Design review of a nanobody against a bacterial YCII-related domain-containing protein

The starting design was a 119-residue nanobody that sat against a mostly helical surface of its target, a bacterial YCII-related domain-containing protein. All structures and binding outcomes here were computed predictions, not measurements.

Target sequence: MQFIVTGYDGTDDKALDRRMAARQAHLAMAKEMHESGHWLYAAAILDQGGKMTGSMIVCEFESRQALDKEWLDKEPYVLGKVWEKIEITGAKVAPFWDK

Starting design: QLQLVETGGGLVKPGGSLRLSCVVSGFTVNDHAMAWVRQAPGKELEWVSSILAKVGAAYYEDSVKGRFTISTDNAKNTLYLQMSSLKPEDTAVYYCARPSYSATGYDYWGQGTQVTVSS

Predicted starting complex, target first:
């Protein structure tokens, strides 16, 4: 099953500091998830000034429960309160982007 | 059986220190994310700190950064919270908990230990 996961950072003065504190662990997980085929695409979301304000991940897991247990339970941006709001939407990647 | 048991709470003066312990049974503490959560009287639960010990990562709520240190001892299967420079606003019941996104926060909790910071 494919999903679009969008994480939105906080808007307080410390939000970017939380992202930077968790960033190394998040990138290490992203590398694992890419190598395992779970993360198909990932990008930081930027504001007009180029500041990171969130993340977008297109991913594939056996189920929604597998997404939660195999990724989000261990996600540094969840555990470090970088993402204050998370949206998860069912997805279907276009055929010519599949792989 | 999964069990989390907190100890180390007590009464302490402002500026004092305490170390909370959470003995874990039924799972290996370093194989999971672990957290400390607190609840002051009449307030909502507040996340304090989380650890991913397997990758050496620890996270703190802004008001406790530089004062509190989360750690694990895998040989004793125990989670710790070293609290220093305690303030009256740190007065709460402190819970050891295991983060779980599917459980909308945490899937296992201890019974809590009371920390009171007062003159």
């Amino acid at each position: 099953m494919q999903f679009i996961v969008t994480g939105y950072d906080g808007t307080d003065d410390k939000a970017l500091d939380r992202r930077m504190a968790a960033r190394q662990a998040h990138l290490a997980m992203a590398k694992e998830m890419h190598e395992s085929g779970h993360w198909l695409y990932a990008a930081a979301i930027l504001d007009q000034g180029g500041k990171m304000t969130g993340s977008m991940i297109v991913c594939e897991f056996e189920s929604r429960q597998a997404l939660d247990k195999e990724w989000l339970d261990k996600e540094p941006y969840v555990l470090g309160k970088v993402w204050e709001k998370i949206e998860i939407t069912g997805a279907k990647v276009a055929p010519f982007w599949d792989k | 059986q999964l069990q989390l048991v907190e100890t180390g709470g007590g009464l302490v003066k402002p500026g004092g220190s305490l170390r909370l312990s959470c003995v874990v049974s039924g799972f290996t503490v370093n194989d999971h994310a672990m957290a400390w959560v607190r609840q002051a009287p009449g307030k909502e639960l507040e996340w304090v700190s989380s650890i991913l010990a397997k990758v050496g990562a620890a996270y703190y709520e802004d008001s406790v950064k530089g004062r509190f240190t989360i750690s694990t001892d895998n040989a004793k299967n125990t989670l710790y919270l070293q609290m220093s420079s305690l303030k009256p606003e740190d007065t709460a019941v402190y819970y050891c908990a295991r983060p779980s996104y599917s459980a909308t926060g945490y899937d296992y909790w201890g019974q809590g230990t009371q920390v009171t910071v007062s003159s």

Numbering runs sequentially along each chain, not by an antibody scheme. Binder Ala33 in CDR1, Ser50, Leu52 and Tyr59 in CDR2, and Pro99 in CDR3 gathered around target Leu79, while framework Trp47 rested on target Lys81. Further along CDR3, Tyr101 and Ser102 met the target helix bearing Asp68, Leu72 and Asp73. Each mutant was built on and compared with the baseline, the best design up to that point.

The first mutant combined Y59M and Y101M. Tyr59 had lain against target Ala22, Pro76, Leu79 and Gly80, and Tyr101 against target Leu72, Ile86 and Ile88, its backbone hydrogen-bonding to Asp73. The modeled complex suggested that the pair loosened binding. The mutant could not be placed reliably; flexible methionines may have replaced one or both rings poorly.

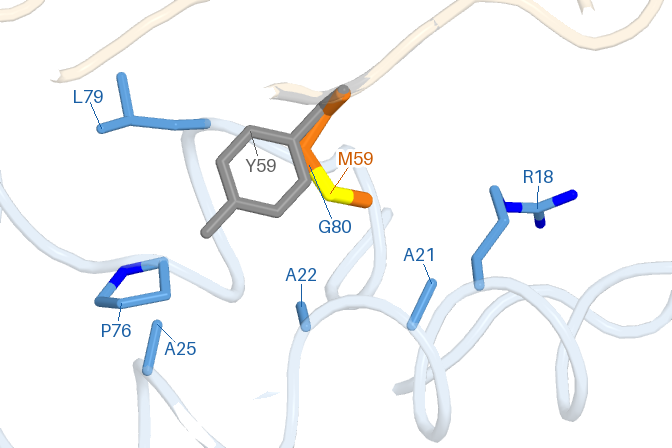
Y59M overlaid on the baseline pose near target Ala22, Pro76 and Leu79, with the old side chain gray, the new one orange and target residues blue. Only one of the repeated predictions is pictured each time, with dashes for its possible hydrogen bonds; a bond that most other predictions lack is treated as absent in the text.

S100P and Y101F changed CDR3, where Ser100 had grazed target Asp73 and Tyr101 had covered the target's Leu72 patch. The predicted binding outlook was negative, and no dependable pose emerged. Proline may have constrained the backbone beside the hydrogen bond to target Asp73, but its effect was not separated from that of losing the tyrosine hydroxyl.

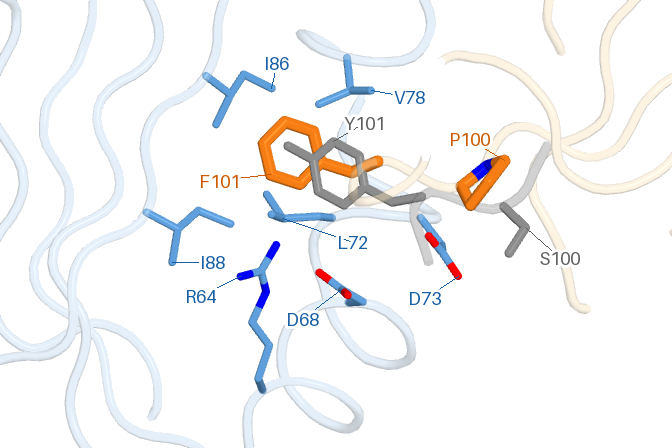
S100P and Y101F beside target Leu72, Asp73 and Ile86.

P99V replaced the CDR3 proline that touched target Leu79. In the model it likely favored complex formation, and it entered the baseline. Val99 kept that contact, while binder Trp47 reached target Gly80 and binder Ser50 hydrogen-bonded to the backbone of target Leu79. Removing the proline ring perhaps let the binder settle more comfortably while keeping the site hydrophobic.

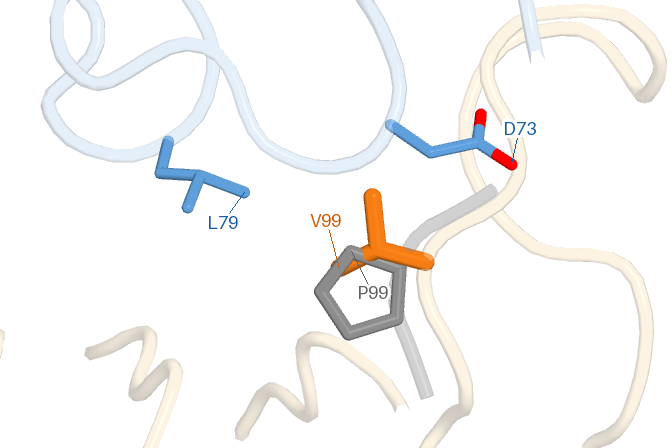
P99V beside target Asp73 and Leu79.

V55Y altered a CDR2 position that had no consistent target contact. The mutant was predicted to engage the target more strongly than the baseline did, and was carried forward. Tyr55 lay along target Ala25, Ala28, Met29 and Glu32 and hydrogen-bonded to the glutamate, which also formed a salt bridge with binder Lys54. Binder Leu52 reached target Pro76 and binder Tyr59 bonded to its backbone, although the recent Trp47 and Ser50 gains disappeared. Binder Asp62 also ceased to sit near the like-charged target Asp12. The helix's small alanines probably offered a flat shelf for a ring.

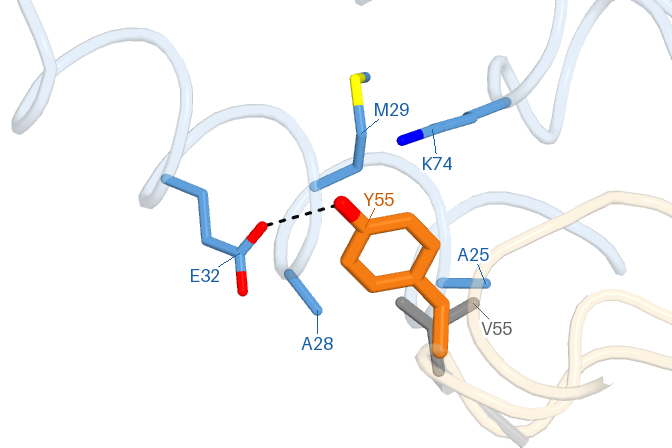
V55Y with target Ala25, Ala28, Met29 and Glu32, the old binder overlaid on the new pose.

Y55V, V99R and A103G came together. Tyr55 had held the target's Glu32 helix, Val99 had touched target Leu79, and Ala103 in CDR3 had no lasting contact. Modeling suggested that the set greatly loosened binding. The binder shifted, putting Val55 on target Lys74 and Arg99 on target Val78, and the salt bridge to target Glu32 broke. Losing the ring and bringing a charge to a hydrophobic patch could both have contributed.

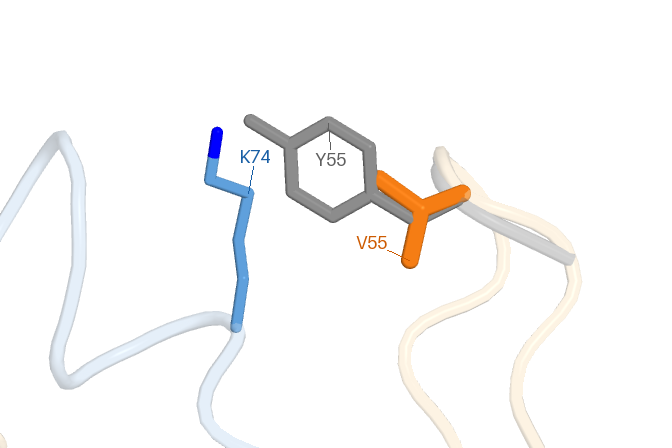
Y55V near target Lys74, the old binder overlaid on the new pose.

A57Y and Y101D changed a CDR2 alanine that skimmed target Ala25 and the tyrosine now resting on target Asp68, Leu72 and Ile86. The computed outlook for binding was strongly negative. The binder took a different pose, with Tyr57 on target Arg18 and Gly80, and Asp101 just reaching target Leu16 and Met20. Aspartate probably suited neither the original hydrophobic patch nor its acidic rim, though added bulk at 57 may also have mattered.

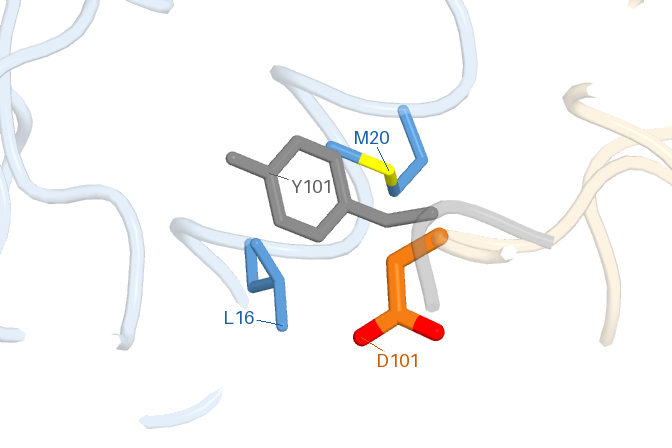
Y101D near target Leu16 and Met20, the old binder overlaid on the new pose.

A33H enlarged the CDR1 residue touching target Leu79. It was predicted to disfavor complex formation heavily. His33 still met that leucine, but binder Val99 no longer did, and target Pro76 lost both its contact with binder Leu52 and its hydrogen bond from binder Tyr59. The larger side chain seemed to wedge its neighbors off the target.

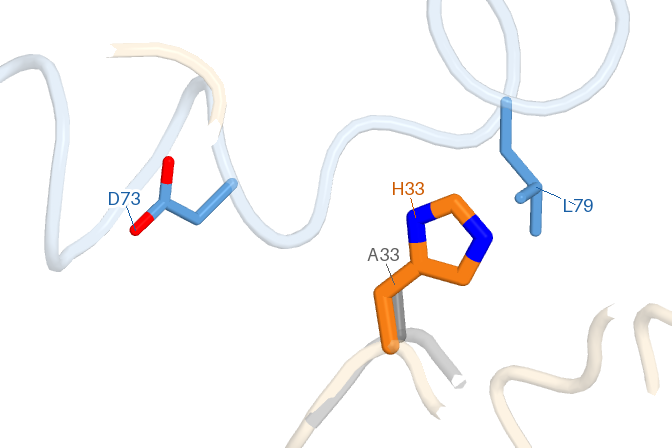
A33H beside target Asp73 and Leu79.

A33S, L52K and Y59F followed. Ala33 had touched target Leu79, Leu52 had leaned on target Lys74 and Pro76, and Tyr59 had bonded to that proline's backbone. Predicted engagement was far weaker than the baseline's, with no trustworthy pose. Repulsion between the new lysine and target Lys74 was one possible cause, alongside the missing hydroxyl at 59 and added polarity at 33.

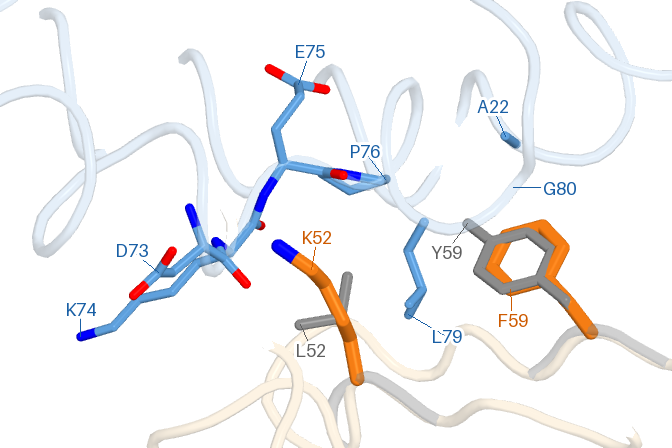
L52K and Y59F overlaid on the baseline pose near target Lys74, Pro76 and Leu79.

I51F, L52W and Y59L all fell in CDR2, where Ile51 had brushed target Leu79 while Leu52 and Tyr59 both met target Pro76. The calculation suggested much looser binding. The placement was too uncertain for contacts to explain why, but larger residues at 51 and 52 may have crowded the loop, and leucine could not supply the hydrogen bond of Tyr59.

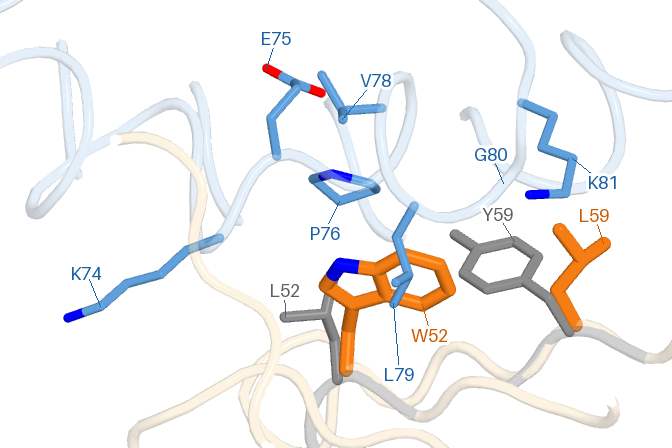
L52W and Y59L overlaid on the baseline pose near target Lys74, Pro76 and Gly80.

S102W and T104R changed CDR3, where Ser102 had touched target Asp68 and Thr104 had no regular partner. The predicted binding outlook was positive, and both mutations joined the baseline. Trp102 spread over target Gln65, Asp68 and Lys69, and its backbone hydrogen-bonded to target Asp73. Arg104 formed a salt bridge with target Asp68, though it also approached the positive target Arg64. Broader coverage of the helix, the charge pairing, or both could explain the gain.

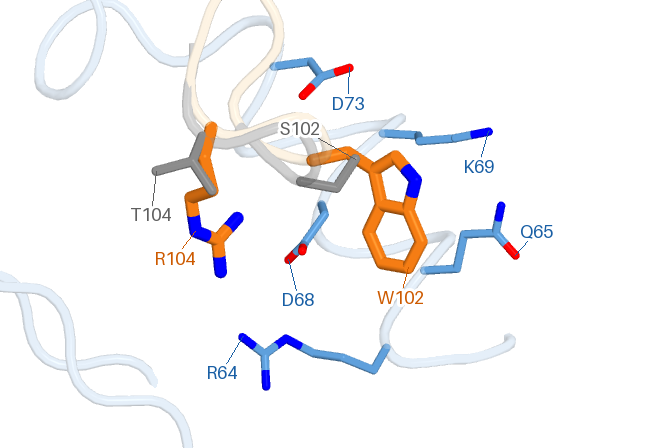
S102W and T104R with target Arg64, Gln65, Asp68, Lys69 and Asp73.

V99F, Y101F and W102Y changed the residues lying on target Leu79, Leu72 and Lys69, respectively. Together they likely favored complex formation in the model, and all were kept. Phe99 spanned target Val78 and Leu79, Phe101 retained the tyrosine's contacts and added packing on target Asp73, and Tyr102 preserved those of the tryptophan. Binder Leu52 also regained target Leu79. Fuller hydrophobic packing was a plausible reason, though this mutant isolated no single mutation.

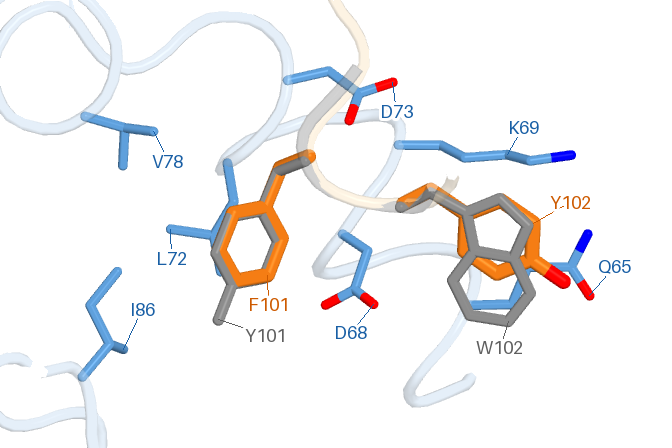
Y101F and W102Y with target Gln65, Asp68, Lys69, Leu72 and Ile86.

Y59H replaced the ring that covered target Ala22, Leu79 and Gly80 and bonded to the backbone of Pro76. The mutant was predicted to engage the target about as strongly as the baseline, which kept Tyr59. His59 held target Leu79 and Gly80 but gave up the rest, and binder Phe99 slipped off the leucine. A smaller ring apparently sufficed, suggesting that the hydrogen bond was dispensable.

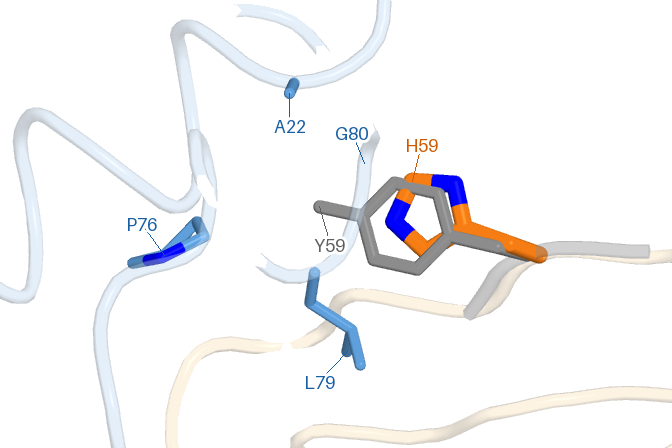
Y59H with target Ala22, Pro76, Leu79 and Gly80.

F99L exchanged the ring across target Val78 and Leu79 for a branched side chain. The modeled complex suggested that this loosened binding. Leu99 only grazed target Leu79, so hydrophobicity alone seemed insufficient to match the reach and flat face of phenylalanine.

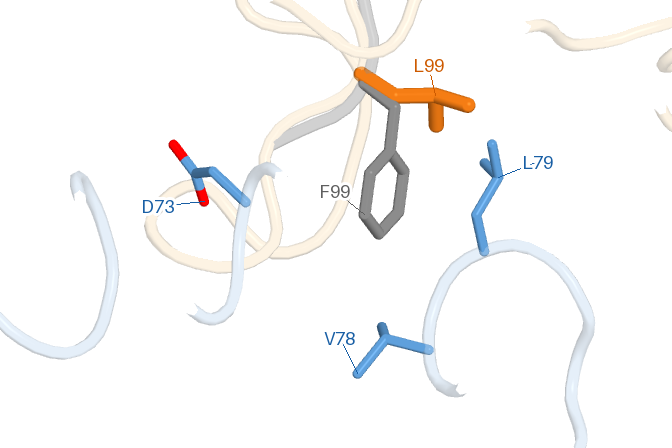
F99L beside target Asp73, Val78 and Leu79.

Y59K, S100G and F101S were combined next. Tyr59 had covered target Leu79, Ser100 by now hydrogen-bonded to target Asp73, and Phe101 had lain across target Leu72 and Ile86. The computed binding outlook was sharply negative, and the model found no convincing placement. Stripping rings from both hydrophobic patches was a likely cause, perhaps compounded by a more flexible loop.

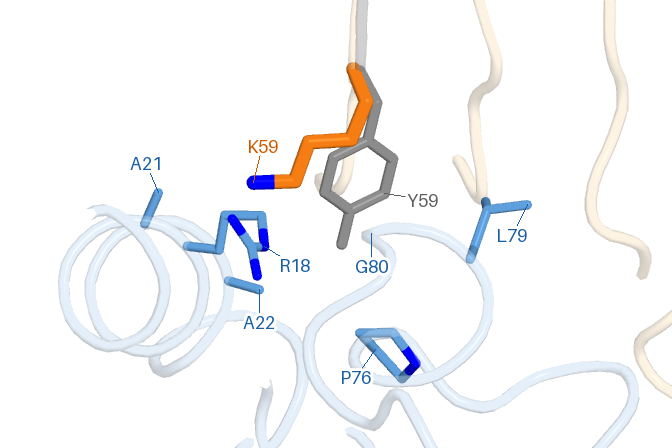
Y59K overlaid on the baseline pose near target Ala22, Pro76 and Leu79.

S100H alone replaced the serine bonded to target Asp73. It was predicted to disfavor complex formation strongly. His100 still made that bond, but binder Phe101 lost target Asp68, Tyr102 lost target Gln65, and Leu52 lost target Leu79. New contacts from Phe99 to target Asp73 and from Phe101 to target Val78 suggested that the bulkier residue had nudged CDR3 into a poorer fit.

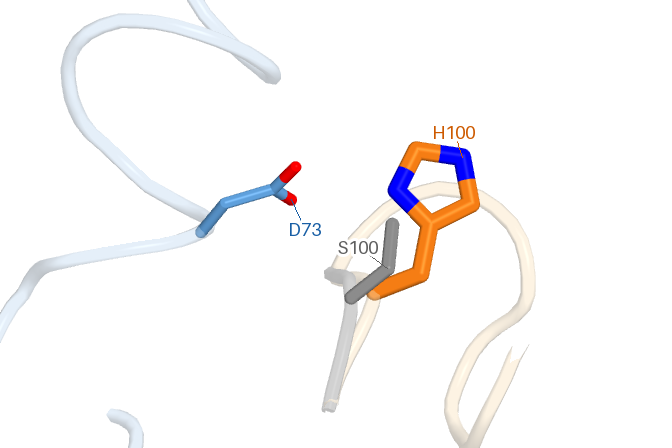
S100H beside target Asp73.

I51W and Y55F were then tried together with S100H. Ile51 had skimmed target Leu79, while Tyr55 and Ser100 had hydrogen-bonded to target Glu32 and Asp73, respectively. The mutant was predicted to engage less strongly than the baseline. Trp51 made no stable contact, Phe55 stayed on its helix but traded target Glu32 for Pro76, and the CDR3 rings again lost target Asp68 and Gln65. The penalty was milder than for S100H alone, possibly because binder Lys54 gained target Met29 and Lys74 and binder Trp47 met target Lys81.

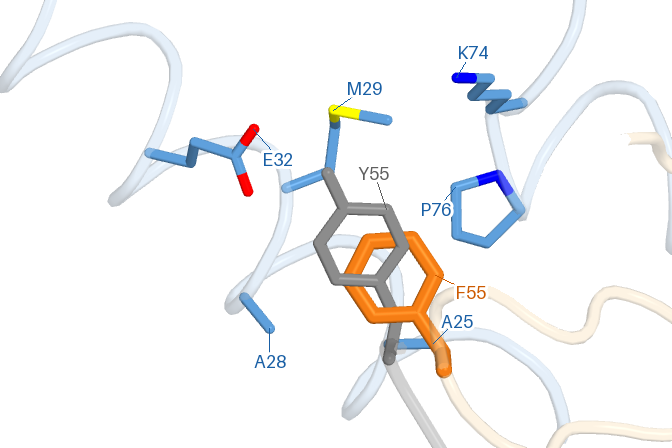
Y55F with target Ala25, Ala28, Met29, Glu32 and Pro76.

F101E replaced the ring lying on target Asp68, Leu72, Asp73 and Ile86. The modeled complex suggested far looser binding. Glu101 kept the backbone hydrogen bond to target Asp73 but packed only against target Leu72. Lost hydrophobic coverage and a negative charge near the target's aspartates probably accounted for the drop.

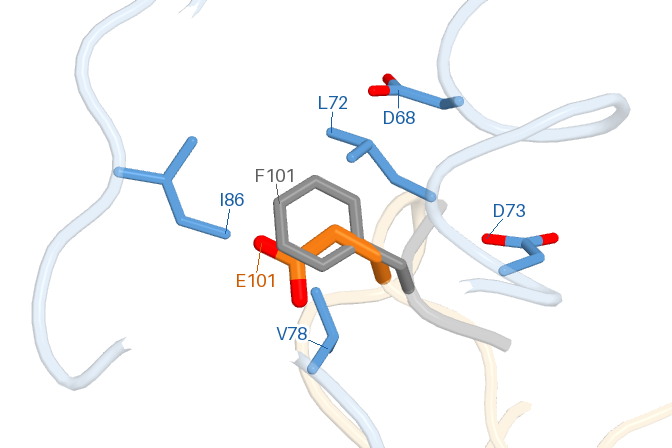
F101E with target Asp68, Leu72, Asp73 and Ile86.

The best design overall was the baseline established by V99F, Y101F and W102Y. It differed from the start by V55Y, P99F, Y101F, S102Y and T104R, and its predicted binding was far better, with a confidently modeled interface.

Final design: QLQLVETGGGLVKPGGSLRLSCVVSGFTVNDHAMAWVRQAPGKELEWVSSILAKYGAAYYEDSVKGRFTISTDNAKNTLYLQMSSLKPEDTAVYYCARFSFYARGYDYWGQGTQVTVSS

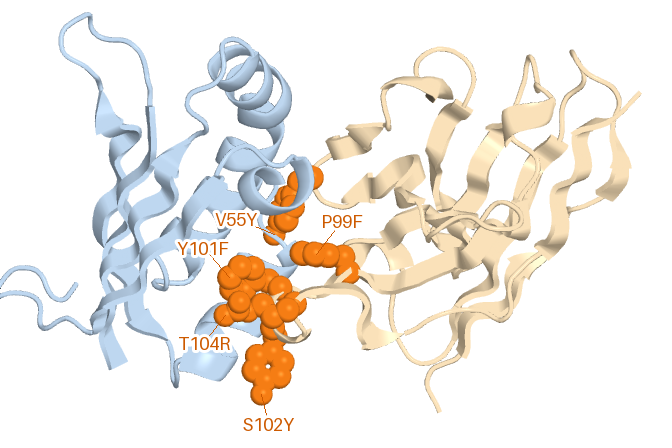
The whole final complex, with the target pale blue, the binder pale orange and side chains that differ from the start as orange spheres.

The predictions favored a binder that surrounded target Leu79 and laid aromatic rings on the nearby helices. Around that leucine they preferred a small Ala33 and a broad Phe99, accompanied by hydrophobic Leu52 and a ring at 59, where tyrosine and histidine fared alike. Binder Tyr55 suited the target helix from Ala25 to Glu32, with binder Lys54 pairing with the glutamate. In CDR3, the favored arrangement was a compact Ser100, an aromatic at 101 over target Leu72 and Ile86, and another at 102 along target Gln65 to Lys69, each also hydrogen-bonding to target Asp73, the aromatics through their backbones. Arg104 belonged to this arrangement but was never tested alone.

The predictions argued most clearly against histidine's bulk at binder positions 33 and 100, leucine in place of the ring at 99, and an acidic residue at 101. Proline or glycine at 100, positive charge at 52 or 99, large rings at 51 or 52, and nonaromatic residues at 59 appeared only in combinations with weaker predicted binding, so the case for avoiding each was less certain.